Mutating a nanobody against a saposin B-type protein

The starting design is a nanobody that lays its CDR3 against the helices of a saposin B-type domain-containing protein from Mesorhabditis belari.

Target: MKLLVAAVATLAVVFAQTYRPVDPCQLCDYIINQALHHINRGFTEDQLQKELVSDCQSLQRAYGPDVVQNCIDGVNANIDTIYNDLKAGKHPQAVCYDLGQCSNPNDPTGTYPTHHPKFLRK

Starting nanobody: QVQLVESGGGLVQTGDSLRLSCAASGRTFSIYAVGWFRQAPGKERELVAAINGNGRRTYYADFAKGRFTISRDNAKNMLYLRMSSLKPEDTAVYYCAASRSFSGFGDRARYAYWGQGTQVTVSS

Predicted starting complex, target first:
Amino acid sequence: MKLLVAAVATLAVVFAQTYRPVDPCQLCDYIINQALHHINRGFTEDQLQKELVSDCQSLQRAYGPDVVQNCIDGVNANIDTIYNDLKAGKHPQAVCYDLGQCSNPNDPTGTYPTHHPKFLRK
Amino acid sequence: QVQLVESGGGLVQTGDSLRLSCAASGRTFSIYAVGWFRQAPGKERELVAAINGNGRRTYYADFAKGRFTISRDNAKNMLYLRMSSLKPEDTAVYYCAASRSFSGFGDRARYAYWGQGTQVTVSS
């Protein structure tokens, strides 16, 4: 009975620590699509930055803390570019190309999956 | 957190080729943009080449174009720099580096994790 409880607890820890790999272009595309949605609702640059940090934090369950921190650092370092490019009418793949994360700035559907994983939605 | 260890430096002659390797630790190597920097005595550390996390974007300094090739193997957590047609002015300590953010792979200010460096000396 004690060995079964210990084995179950160990198995649960292993499953809880398995994080999905993420492609940097897909991650950028998701975050920048969130940014476009917020800008279309009239967010200021400061409001956008705070909301995108929250969007990054929602990734922790699926992708883990390193991906979350990479996302937050990327938002904080690039908020001016993100805001200004989107206000100028660039679509998300072009913004992500400017950020160095995607390879085709002119792909309206992207060279990556066009779906949004459920765990990335707010 | 990523730790980086360079290898493959040494003494070579003008015109030689050399391949530098960088072993990365950690589970999330593919999220990081990574690059090679170099620093000659008395000079600032400068970007040589960079590659984005999935390997689909590359950047080369002007002095490296046509002579150097950056590549990565995410399955092995490895970054490489193949240098050909080496010149005495390529003499420097070469550093492997990783960017913490998802941008700026051509911008030195965005690199947060650094190896110890490997010496490359090109004799005339």

Numbering is sequential along each chain. In CDR3, Phe102 rests on target Cys71, Gly74 and Gln101, Arg100 forms a salt bridge with target Asp73, and Ser103 and Arg110 hydrogen-bond to target Asn78. In CDR2, Asn54 meets target Asp23 and Pro24, while Arg57 reaches target Tyr97 and Cys102. In CDR1, Ile31 leans on target Asn70. All structures and binding effects here are computed predictions, not laboratory measurements.

1. Phe105Ser with Arg110Asn is predicted to leave binding about unchanged, so the starting design remains the incumbent. Phe105 lay against target Gly100 and Arg110 hydrogen-bonded to target Ala77 and Asn78, whereas neither replacement holds a lasting contact. Those interactions seem to bring little net benefit.

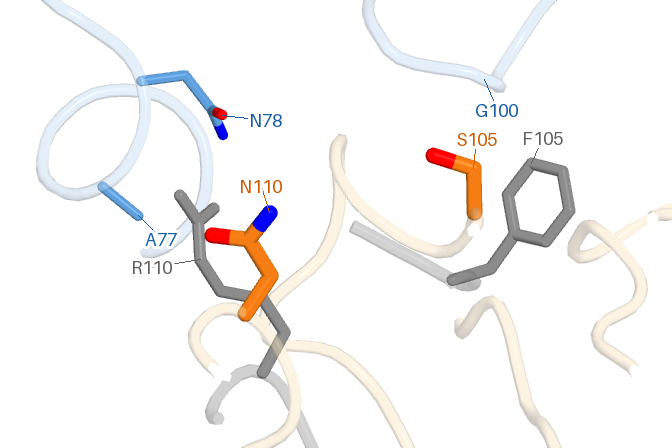
Phe105Ser and Arg110Asn, with old side chains in gray, new ones in orange, and target Ala77, Asn78 and Gly100 in blue. Throughout, dashed lines are the polar contacts of just the one model drawn; a bond that most other predictions lack is treated as absent in the text.

2. Gly53Asp with Ser101Ala is predicted to destabilize the complex severely. Gly53 grazed target Pro24, and Ser101 sat against target Asp73. The mutant cannot be placed reliably, and the two effects cannot be separated.

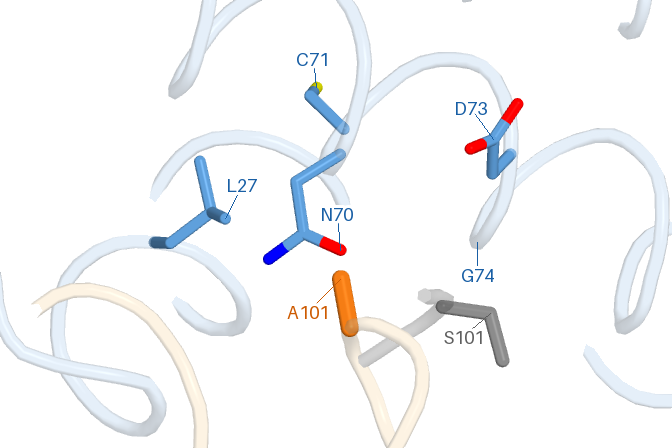
Ser101Ala near target Asn70, Asp73 and Gly74.

3. Phe102Thr with Arg110Tyr is expected to hurt badly. No dependable binding mode emerges. Small, polar threonine probably cannot replace the ring lying over target Cys71 and Gly74, though tyrosine may also fit poorly beside target Ala77.

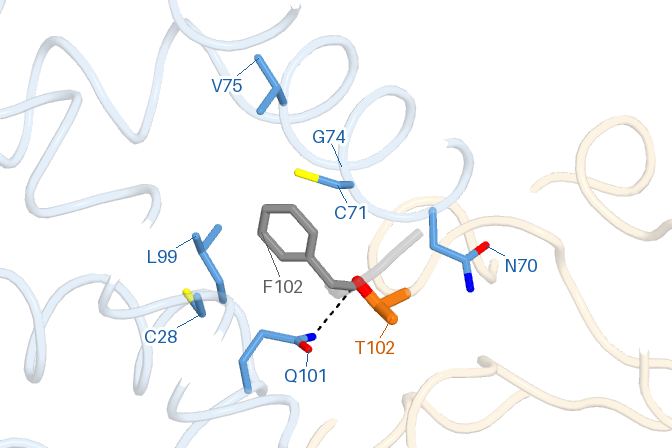
Phe102Thr near target Cys71, Gly74 and Gln101.

4. Arg57Lys is predicted to weaken binding. Arginine hydrogen-bonded to the backbone of target Tyr97 and Cys102, and with lysine the docking becomes uncertain. Since the charge is preserved, the flat guanidinium group and its several donors probably matter.

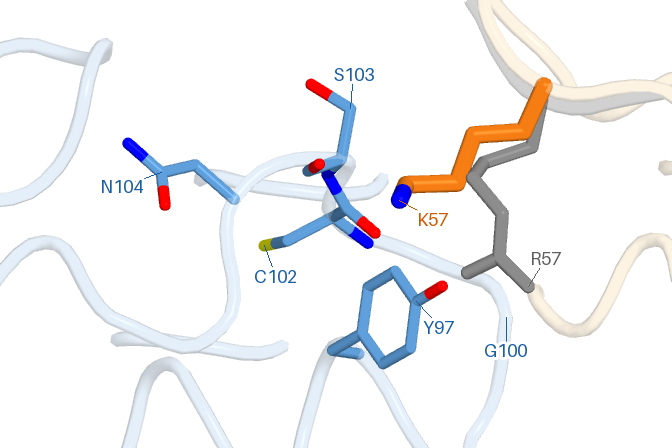
Arg57Lys, overlaid on the incumbent's pose, near target Tyr97, Cys102 and Ser103.

5. Phe102Leu with Gly104Thr is predicted to destabilize the complex. Leucine still meets target Gly74 and Gln101 but loses Cys71, while position 104 only brushes target Leu99 either way. Nanobody Ser103 also slips off that leucine. The missing ring is a plausible cause, though threonine could be stiffening the loop.

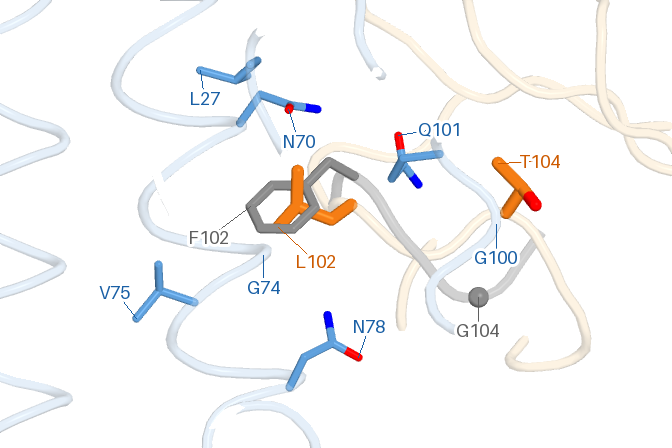
Phe102Leu and Gly104Thr near target Gly74, Val75 and Gln101.

6. Asn54Leu with Phe105Leu is expected to hurt. The mutant has no trustworthy placement. Leucine cannot reproduce the hydrogen bond from Asn54 to target Asp23, which may matter more than losing the ring beside target Gly100, a loss tolerated in mutant 1.

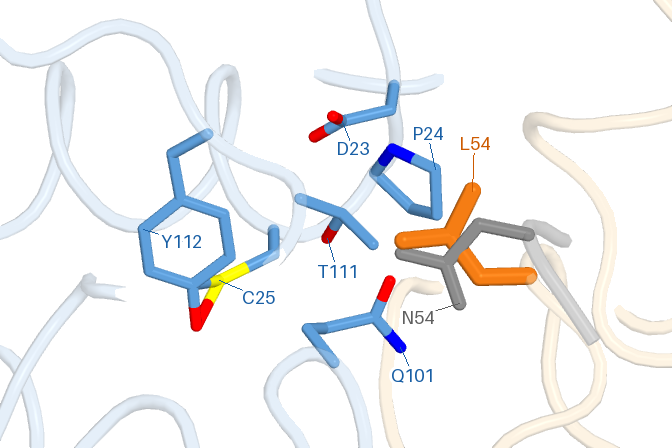
Asn54Leu near target Asp23 and Pro24.

7. Arg57Ile is predicted to weaken binding. The docking is again uncertain, and isoleucine has no side-chain donor for the backbone of target Tyr97 and Cys102. Hydrophobic bulk appears no more able to replace arginine than charge alone was.

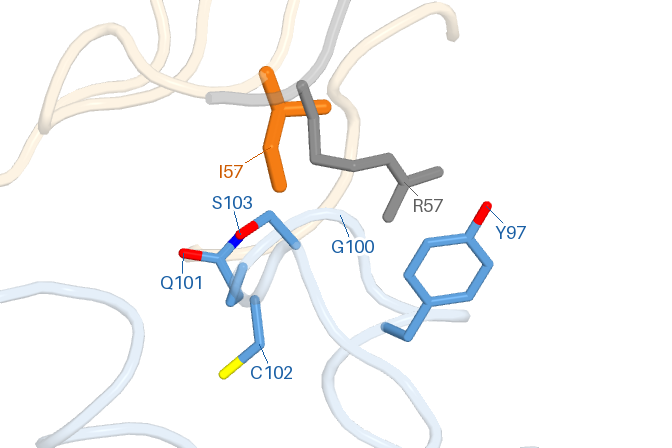
Arg57Ile near target Tyr97, Cys102 and Ser103.

8. Tyr32Asn with Arg110Ser is predicted to strengthen binding, and this mutant becomes the incumbent. Where tyrosine skimmed target Asp66 and Asn70, the shorter amide hydrogen-bonds to Asn70. Nanobody Arg27 gains a salt bridge to target Asp66, and nanobody Ile31 reaches target Val22. Ser110 gives up target Ala77 and Asn78, and nanobody Arg100 loses its backbone bond to target Asn70. A better-seated CDR1 may outweigh these losses, but neither mutation is tested alone.

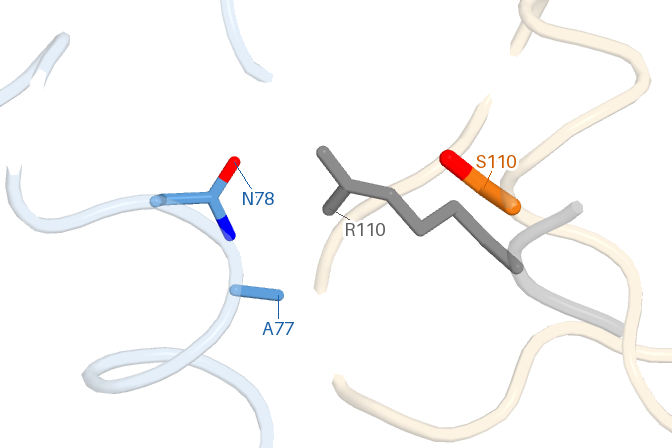
Arg110Ser near target Ala77 and Asn78.

9. Gly53Ser with Arg56Leu is predicted to weaken binding sharply. The old contacts were marginal, Gly53 with target Pro24 and Arg56 with target Ser103 and Thr109, so they do not explain why a reliable fit disappears. CDR2 may need glycine's small size or backbone freedom.

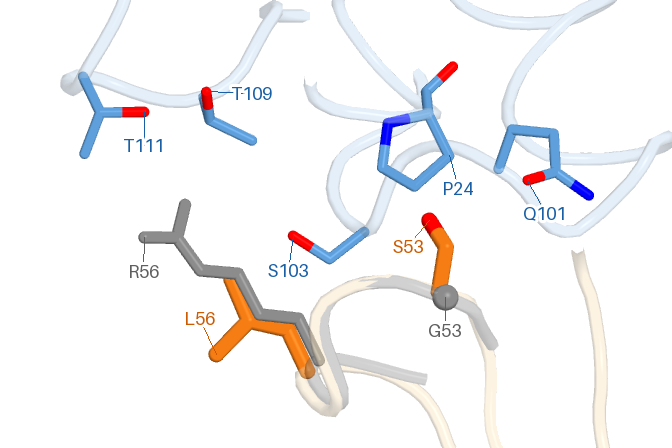
Gly53Ser and Arg56Leu, overlaid on the incumbent's pose, near target Pro24, Ser103 and Thr109.

10. Asn32Asp with Asn54Lys is expected to hurt greatly. Two neutral amides, hydrogen-bonded to target Asn70 and Asp23 respectively, become charged, and no convincing complex forms. Any attraction between lysine and target Asp23 is apparently too little to compensate.

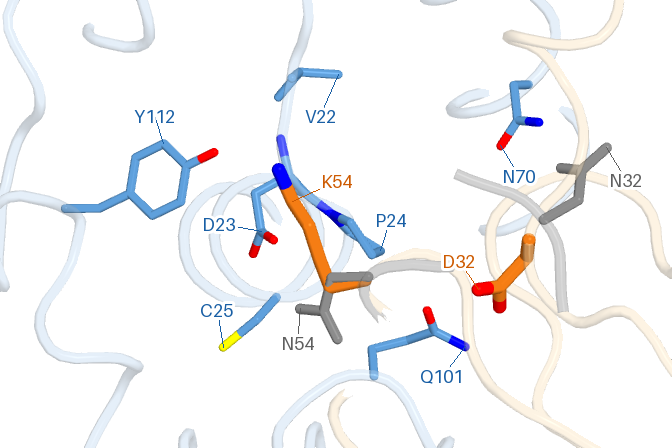
Asn32Asp and Asn54Lys, overlaid on the incumbent's pose, near target Asp23, Pro24 and Asn70.

11. Ser103Gly is predicted to stabilize the complex and is carried forward. The serine's hydrogen bond to target Asn78 gives way to one from the glycine backbone to target Gln101. Nanobody Ser101 gains a bond to the backbone of target Gly74, although Phe102 loses its packing against target Leu27 and Cys28. Glycine probably lets CDR3 settle with less strain.

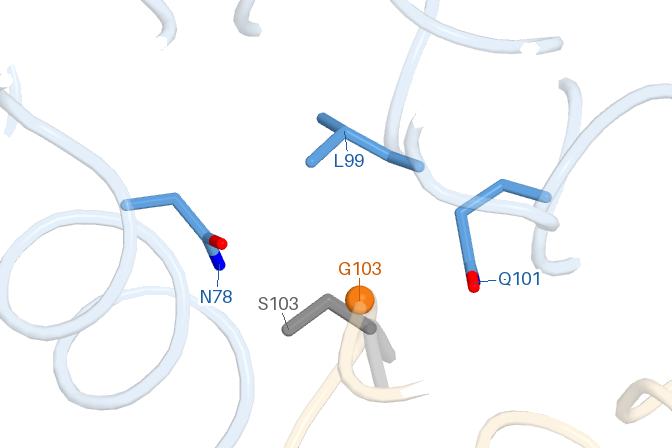
Ser103Gly near target Asn78, Leu99 and Gln101.

12. Asn54Arg with Arg100Gly is predicted to weaken binding. Arg54 makes a salt bridge with target Asp23 but lacks the asparagine's packing against Pro24. Position 100 stays peripheral, while neighboring Ser101 trades its packing and its bond to target Gly74 for hydrogen bonds to target Asn70. The new charge pair seemingly does not repay these shifts.

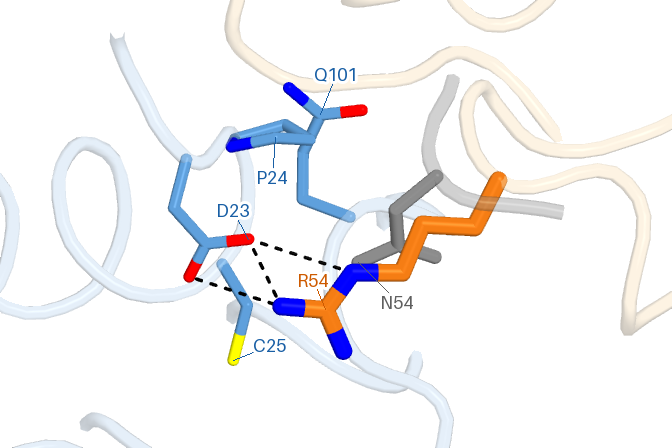
Asn54Arg near target Asp23 and Pro24.

13. Arg56Gly with Ser101Ala is expected to hurt. Position 56 hardly engages the target before or after. Alanine keeps target Asn70 but loses Asp73 and the hydrogen bond to Gly74. Nanobody Phe102 gains packing against target Leu27, Cys28 and Ile31, yet drops its backbone bond to Asn70. The lost hydrogen bonds may cost more than this packing returns.

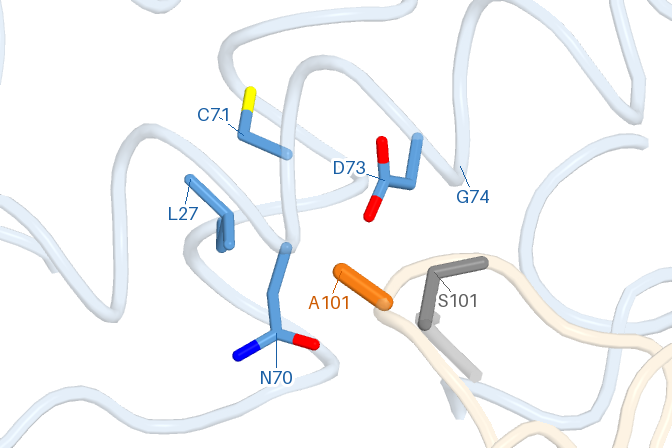
Ser101Ala near target Asn70, Asp73 and Gly74.

14. Thr28Arg with Phe105Ile is predicted to destabilize the complex. Compact Thr28 nestled against target Asp66, Val67 and Asn70, whereas arginine only grazes Asp66, despite their opposite charges. Nanobody Phe102 again loses its backbone bond to target Asn70. Ile105 retains target Gly100, making position 28 the likelier cause.

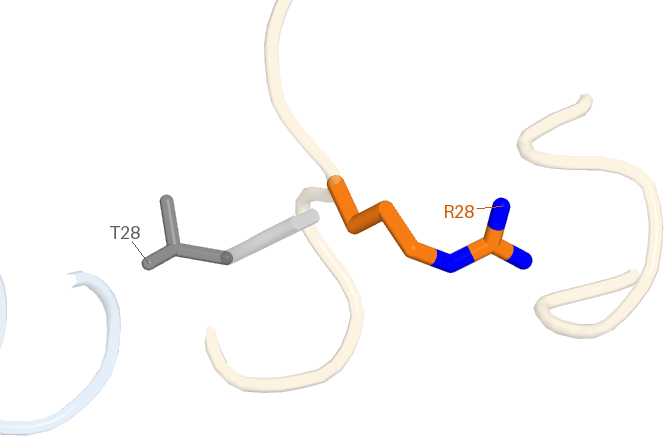
Thr28Arg, with the incumbent overlaid on the mutant's pose and no target residue near enough to draw.

15. Gly53Asp with Phe105Ile is predicted to weaken binding drastically. No reliable placement remains. Ile105 could still reach target Gly100 in the previous mutant, so suspicion falls on aspartate, which may crowd target Pro24 or distort CDR2.

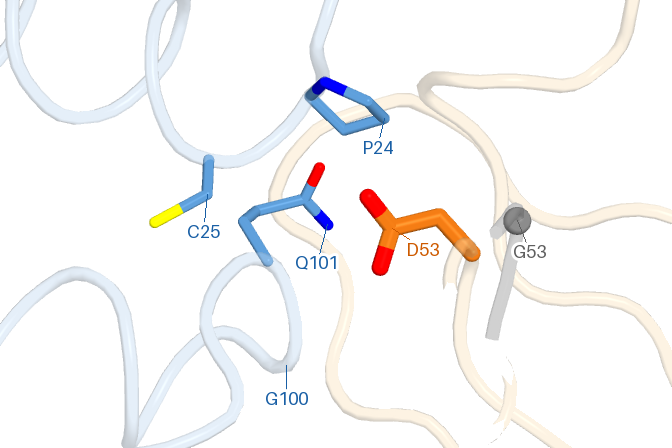
Gly53Asp near target Pro24, Cys25 and Gln101.

16. Ser99Ala with Ser101Leu is expected to help greatly, giving a new incumbent. Position 99 has no persistent target contact in either form. Leu101 stays against target Asn70, relinquishes Asp73 and Gly74, and bonds through its backbone to Asn78. Nanobody Phe102 gains target Cys28, Ile31 and Asn78, while backbone bonds from Phe102 to target Asn70 and from Gly103 to target Gln101 disappear. The loop appears to shift and bury the ring deeper between the helices, an effect either mutation could promote.

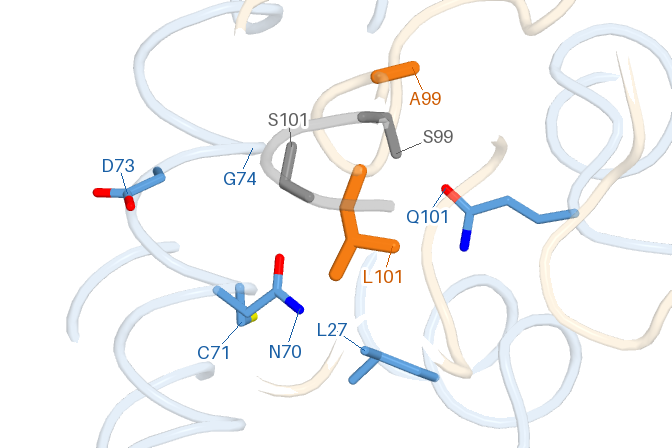
Ser99Ala and Ser101Leu near target Asn70, Asp73 and Gly74.

17. Asn54Ile with Tyr113Leu is predicted to destabilize the complex severely. The mutant's placement is uncertain. Tyr113 only skirted target Asp73, so losing the hydrogen bond from Asn54 to target Asp23 is the more plausible explanation.

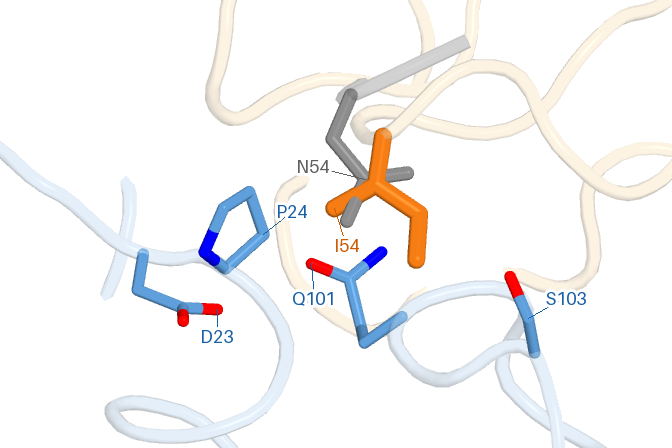
Asn54Ile near target Asp23 and Pro24.

The best design overall is mutant 16, which carries Tyr32Asn, Ser99Ala, Ser101Leu, Ser103Gly and Arg110Ser and is predicted to bind far better than the start, with a confidently modelled interface.

Final nanobody: QVQLVESGGGLVQTGDSLRLSCAASGRTFSINAVGWFRQAPGKERELVAAINGNGRRTYYADFAKGRFTISRDNAKNMLYLRMSSLKPEDTAVYYCAAARLFGGFGDRASYAYWGQGTQVTVSS

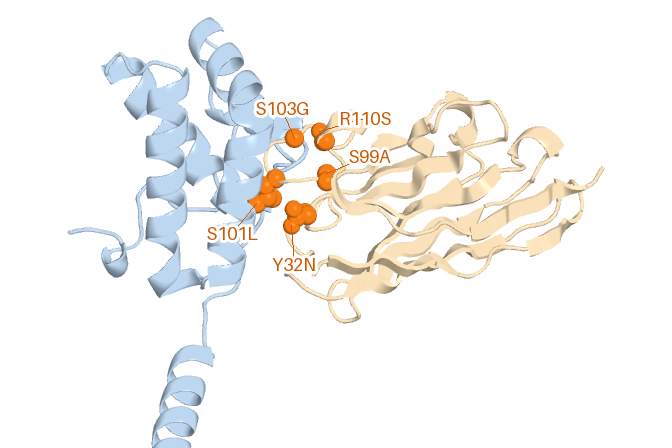
The final complex, with the target pale blue, the nanobody pale orange and the side chains that differ from the start as orange spheres.

Against this target, the predictions favor an aromatic anchor flanked by well-placed polar groups. The anchor is nanobody Phe102, lodged among target Cys28, Ile31, Cys71, Gly74, Val75, Asn78 and Ile82. Its loop does best with flexible Gly103 and the nonpolar pair Ala99 and Leu101. In CDR2, the predictions favor arginine at 57 for the backbone of target Tyr97 and Cys102, and a short neutral amide at 54 for target Asp23 and Pro24. In CDR1, they favor another amide at 32, facing target Asn70. Position 110 can be small and need not touch the target.

The changes to avoid are lysine or isoleucine at 57, a smaller side chain at 102, hydrophobic or long basic residues at 54, arginine at 28, and replacement of Gly53. Only the preferences at 57 and 103 rest on single mutations; the others are inferred from pairs.